# Shaping a minibinder for the strands of an MlrC domain

An isoleucine on one of the target's strands is the landmark of this site, reached by both the first and fourth helices of a 94-residue minibinder. The target is the microcystin LR degradation protein MlrC C-terminal domain-containing protein from Chlorogloea sp. CCALA 695, possibly just one domain of it.

Target sequence: MTVEIVSLSNKLTTGGTAVCKGILEFSNYSKDGETKTSLSYEGYGAAAVSLMNAGVYSNGIAIGYVDIVDRTPVFKINSFIHTGLPIVVAEEEFVMTTLG

Starting binder: SRRERKEALLQMLANLMFEMSMLMAEFEQNPDADLDEVIPEMVELIEELADMFGPGAEDIIQQFRGAKSKEELRETYERFNQFATEEVRRILAS

Nothing here is measured: the structures are predictions, and every effect on binding is a computed judgement of the modelled interface.

That isoleucine is the target's I63. The binder's helix 1 runs past the target's I61, I63, V66 and I68, while helix 4 approaches I63. Each variant makes one binder edit to the current lead, the best design so far, and is compared with it.

## Along helices 1 and 4

What does Q29R do to a helix 1 glutamine that rests against the target's I68?

Result: Predicted affinity decreases sharply. The arginine only grazes I68, the binder shifts, and its E7 and A14 lose the target's I61 and I63. A longer, charged side chain probably sits poorly beside this hydrophobic residue.

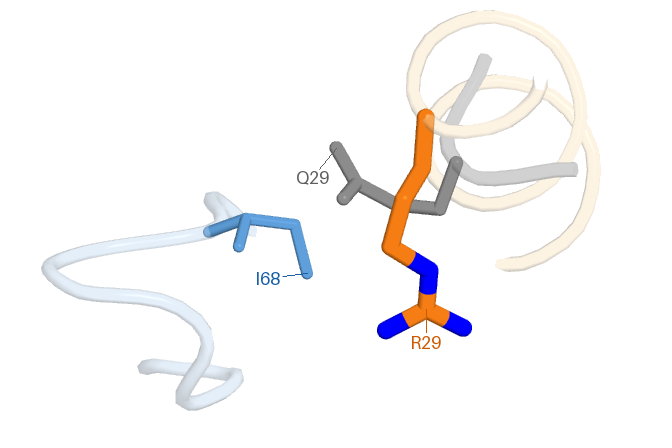
Q29R beside the target's I68, with the old side chain gray, the new one orange and target residues blue. The close-ups each come from a single predicted structure, whose polar contacts are dashed; the discussion ignores those that don't recur across predictions.

The binder's F18, midway along helix 1, nestles among the target's M1, F26, V66 and F75. How does F18Q fare?

Result: There is a large decrease in predicted affinity, and the binder has no reliable modelled position. Glutamine is smaller and polar, so it likely cannot replace the ring in this hydrophobic pocket.

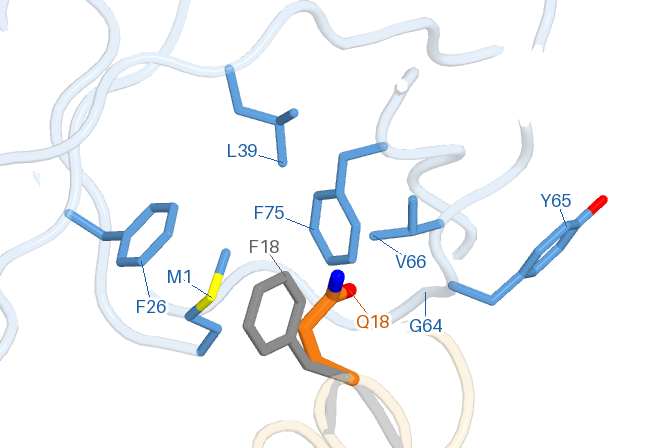
F18Q laid onto the earlier design's pose, among target residues including M1, F26, V66 and F75.

What follows from R90E, which reverses the charge of a helix 4 residue with no steady hold on the target?

Result: Predicted affinity is essentially unchanged, and the starting design remains the current lead. The glutamate also stays clear of the target, which probably explains why its charge matters so little.

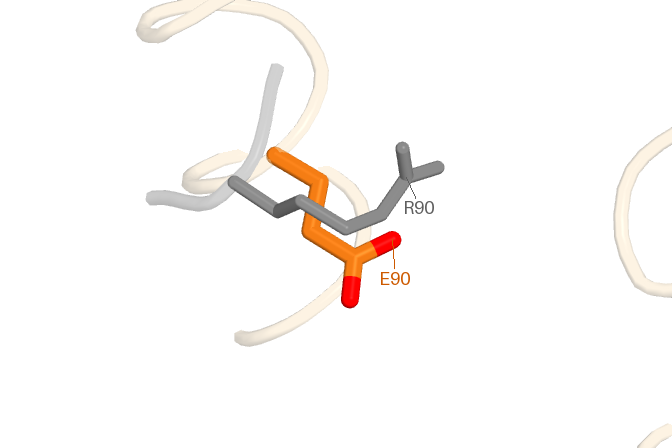
R90E, with no target residue close enough to draw.

In helix 1, S21 lies against the target's Y65 and V66 and hydrogen bonds to the V66 backbone. What is the effect of S21V?

Result: The edit greatly decreases predicted affinity and leaves the pose uncertain. Valine has no hydroxyl to offer the backbone and adds branched bulk close to the strand. Either change could be responsible.

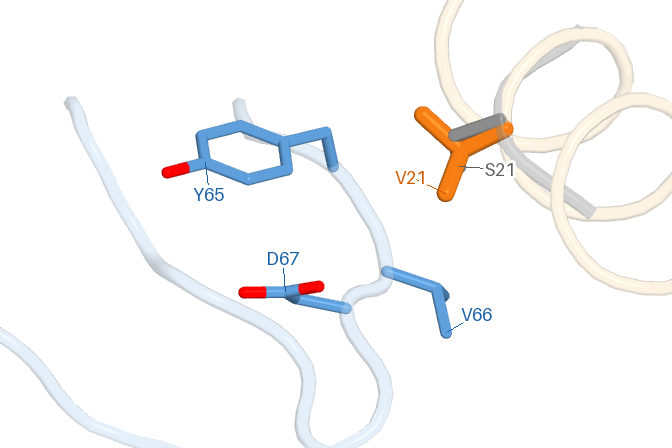
S21V laid onto the earlier design's pose, beside the target's Y65, V66 and D67.

Helix 4 meets the target's I63 through V88. What happens with V88A?

Result: Predicted affinity decreases steeply, with no dependable placement of the binder. Alanine may be too short to reach I63, depriving helix 4 of its foothold.

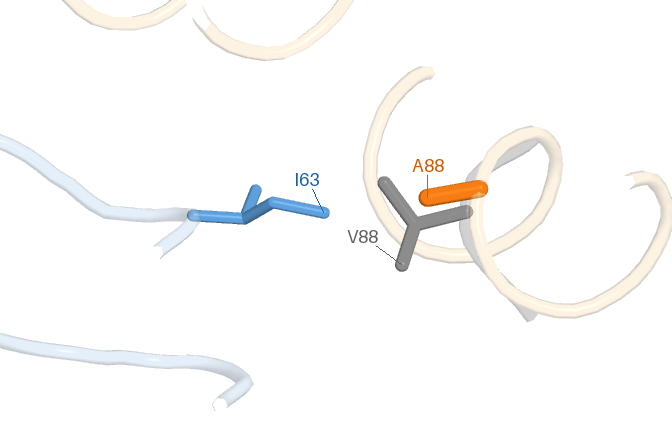
V88A near the target's I63.

## Around the target's M1 and I61

The binder's N15, in helix 1, brushes the target's M1 and T2. How does N15D compare?

Result: Predicted affinity increases, and this variant becomes the current lead. The aspartate makes only a glancing contact with M1, so the contacts do not explain the gain. Attraction to the positive amino terminus of the modelled target chain is one possibility.

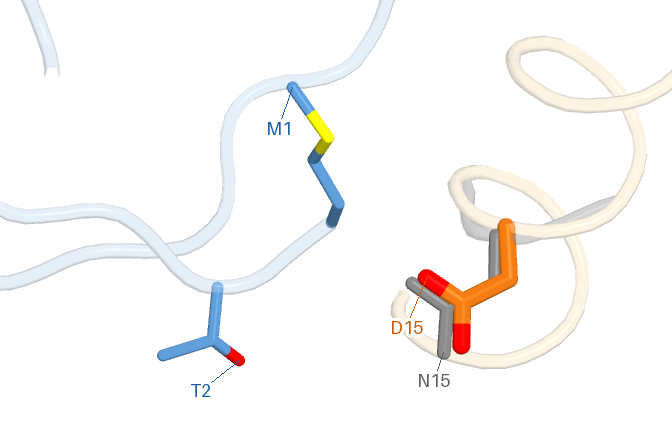
N15D beside the target's M1 and T2.

What comes of E7L, where a glutamate early in helix 1 leans on the target's I61?

Result: An increase in predicted affinity carries L7 forward alongside D15. The leucine keeps I61 and also reaches T83 in a target loop. A nonpolar side chain probably covers this patch better, without the cost of shielding a charge from water.

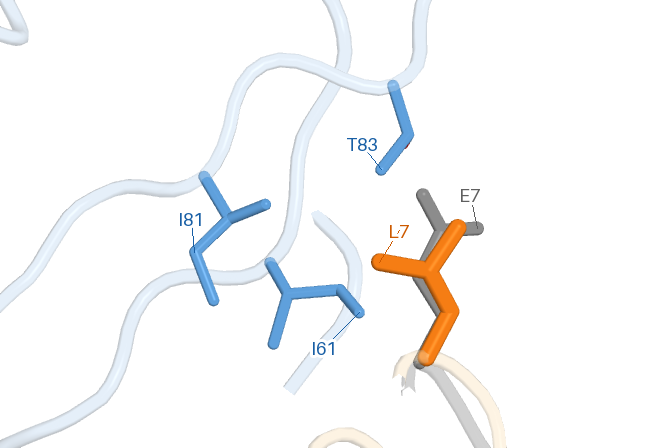
E7L with the target's I61, I81 and T83.

A14 in helix 1 sets its methyl group against the target's I63. What does A14I change?

Result: Predicted affinity decreases heavily, and no trustworthy pose emerges. The helix probably passes too close to the strand to admit isoleucine, however well its chemistry matches I63.

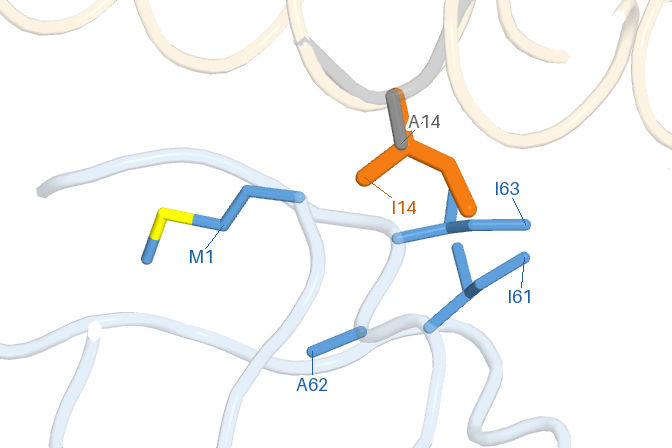
A14I laid onto the earlier design's pose, near the target's M1, I61, A62 and I63.

## The F26 pocket and the neighbouring strands

How does F18W affect the binder ring that sits among the target's M1, F26, V66 and F75?

Result: The variant shows a large decrease in predicted affinity. Tryptophan keeps those neighbours and adds the target's L39, but the binder's L7 loses I61 and its D15 loses M1. The larger ring may lever helix 1 out of place. Together with F18Q, this suggests that the pocket selects for both size and hydrophobicity.

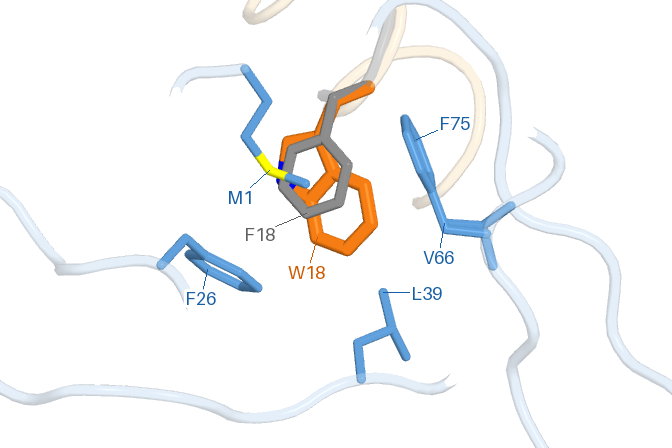
F18W among the target's M1, F26, L39, V66 and F75.

In the current lead, L10 of helix 1 rests on the target's I81. What does L10Y bring?

Result: Predicted affinity decreases substantially. Tyrosine touches the target's I61, I63, S79 and I81, and hydrogen bonds to S79 and to the backbones of I61 and S79. The binder's Q11 gains I61, while its D15 loses M1. The richer contacts do not account for the decline, though the ring may be too bulky to let the helix settle well.

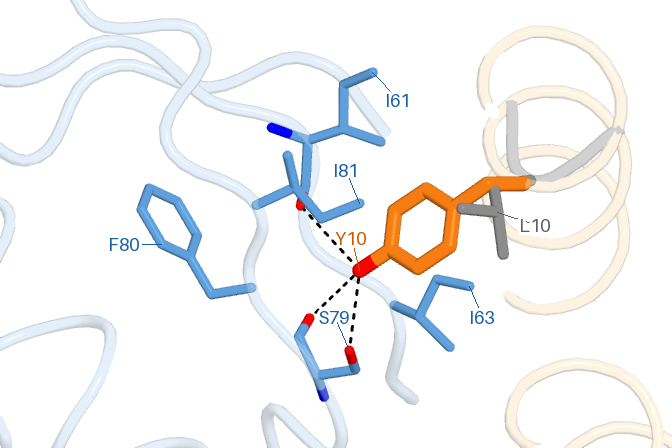
L10Y near the target's I61, I63, S79 and I81, with the old binder laid onto the new pose.

M22 of helix 1 lies across the target's V66. Where does M22Q leave the design?

Result: Predicted affinity decreases by a wide margin. Glutamine scarcely meets V66, and the binder's D15 loses M1, although its F18 gains L39. A polar amide is likely a poor substitute for methionine's nonpolar cover over the valine.

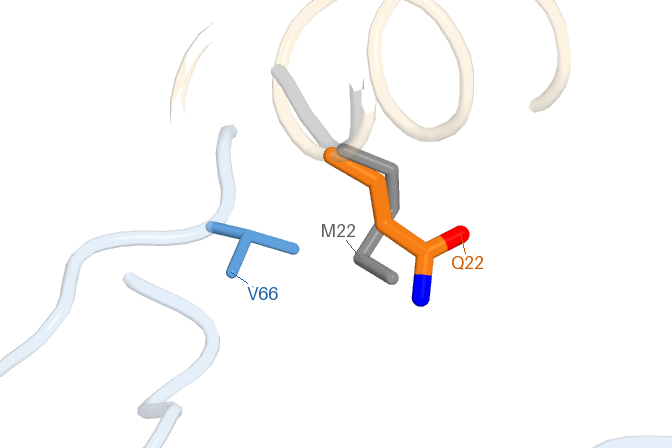
M22Q beside the target's V66.

A turn farther along, the binder's A25 touches the target's I68. How does A25V turn out?

Result: Predicted affinity increases, and V25 joins L7 and D15 in the current lead. Valine spans the target's V66 and I68, apparently filling space that alanine leaves open. The binder's L10 regains I63 and its M17 reaches G64. D15 loses M1 here too, so that contact seems dispensable.

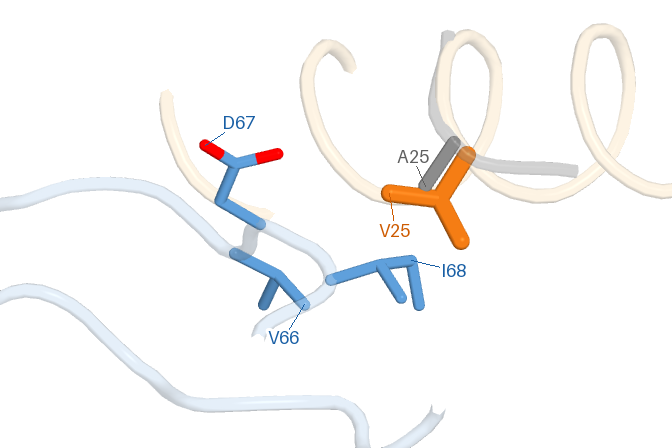
A25V with the target's V66, D67 and I68.

## The binder's outer surface and the I63 face

What does E37D do to a helix 2 glutamate that makes no lasting contact with the target?

Result: Predicted affinity holds level, and the edit is not kept. The aspartate preserves the charge and likewise stays off the interface.

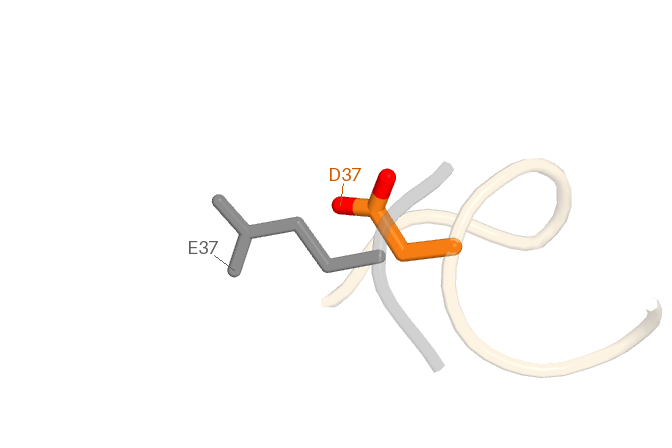
E37D, with no target residue near enough to show.

E19 follows F18 in helix 1 and has no steady partner on the target. What is the effect of E19D?

Result: No appreciable change in predicted affinity follows, so E19 stays. The aspartate finds no partner either, probably because the turn of the helix points this position away from the pocket.

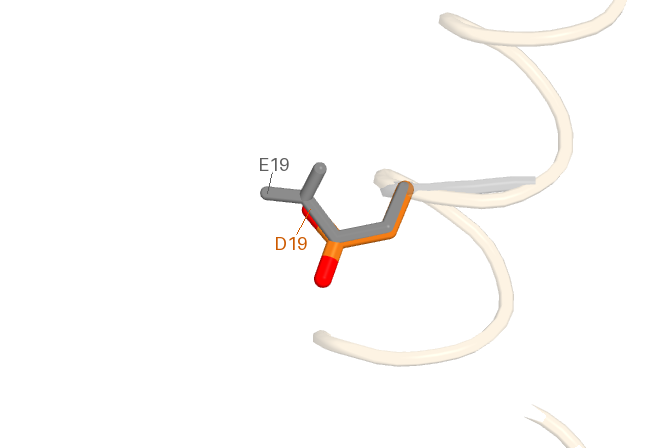
E19D, with no target residue within drawing range.

The binder's L10 now sits against the target's I63 and I81. How does L10F perform?

Result: A large decrease in predicted affinity rules out keeping it. Phenylalanine touches the same residues, so the contacts alone offer no explanation. Since tyrosine also fares poorly, the likely trouble is a broad, rigid ring where leucine's shape fits.

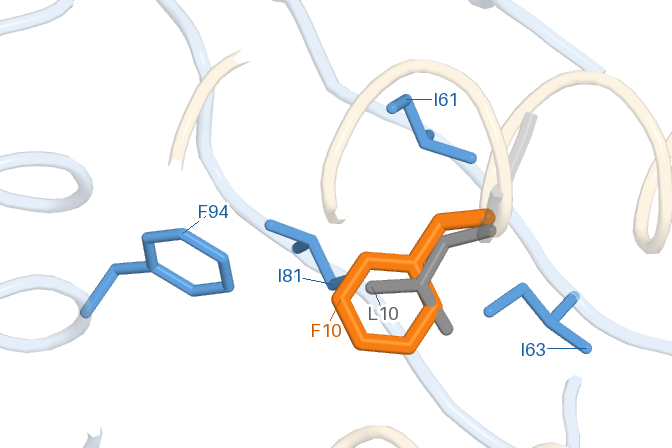
L10F near the target's I61, I63, I81 and F94, with the old binder laid onto the new pose.

What happens when A14G removes the binder methyl group that meets the target's I63?

Result: Predicted affinity stays about the same, and the current lead keeps A14. Glycine lightly skims the target's M1, A62 and I63. Set beside A14I, this suggests that staying small matters more here than the methyl contact does.

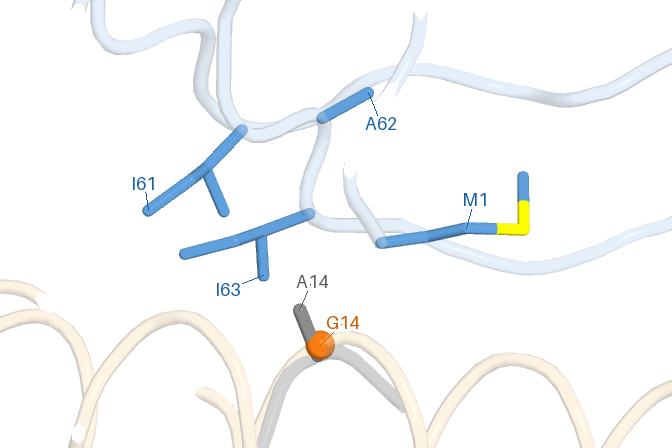
A14G near the target's M1, I61, A62 and I63.

Near the start of helix 1, E4 has no consistent contact with the target. What does E4A do?

Result: The edit leaves predicted affinity much as it is and is not carried forward. Alanine makes no steady contact either, so the charge here appears to contribute little.

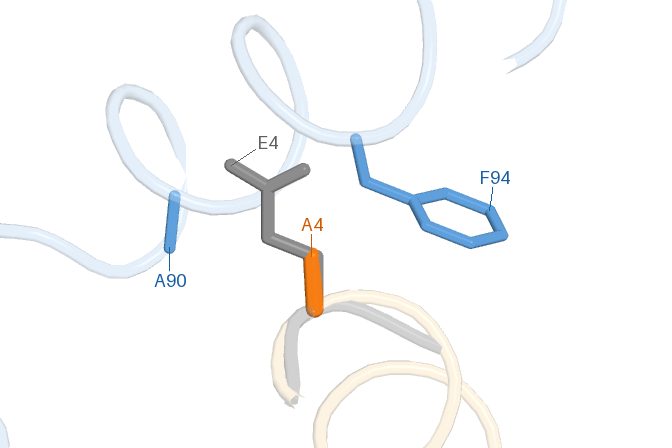
E4A with the target's A90 and F94, the old binder laid onto the new pose.

## The assembled interface

The best design overall combines E7L, N15D and A25V. Its predicted affinity is far higher than that of the starting binder, and its interface is modelled with confidence.

Final binder: SRRERKLALLQMLADLMFEMSMLMVEFEQNPDADLDEVIPEMVELIEELADMFGPGAEDIIQQFRGAKSKEELRETYERFNQFATEEVRRILAS

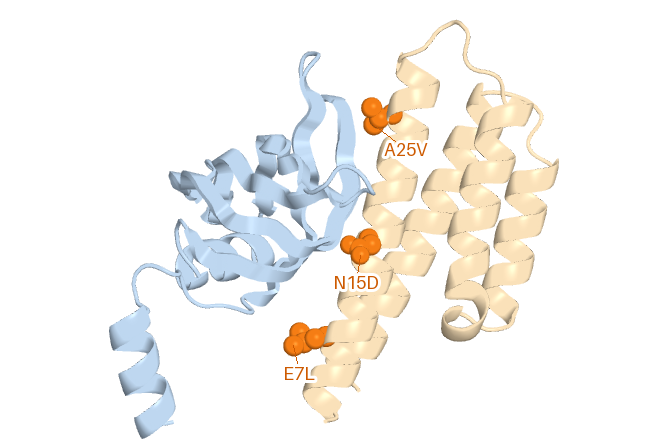
The whole final complex, with the target pale blue, the binder pale orange and the side chains that differ from the start as orange spheres.

## What the target asks of a binder

The predictions favor a helix that lays closely fitted, mostly nonpolar side chains along the target's strands. The binder's F18 fills the pocket by the target's M1, F26 and V66. Medium-sized hydrophobic residues extend the interface: L7 on I61 and T83, L10 on I63 and I81, M22 on V66, V25 across V66 and I68, and V88 from helix 4 on I63. The binder's M17 also covers I63 and G64, though no variant tests it.

Where the helix runs close, the predictions favor small residues: alanine or glycine at binder position 14, and serine at 21, which hydrogen bonds to the target's V66 backbone. Around the edges, they prefer aspartate to asparagine at 15 and glutamine to arginine at 29. The binder's Q11, also untested, hydrogen bonds to the target's T2 in the final model.

They argue against aromatic rings at binder position 10, tryptophan at 18, branched bulk at 14 or 21, glutamine at 18 or 22, and trimming 88 to alanine. The edits tried off the interface, at 4, 19, 37 and 90, make little difference. Added contacts can accompany lower predicted affinity, so the fit of a side chain appears to count for more than how much of the target it touches.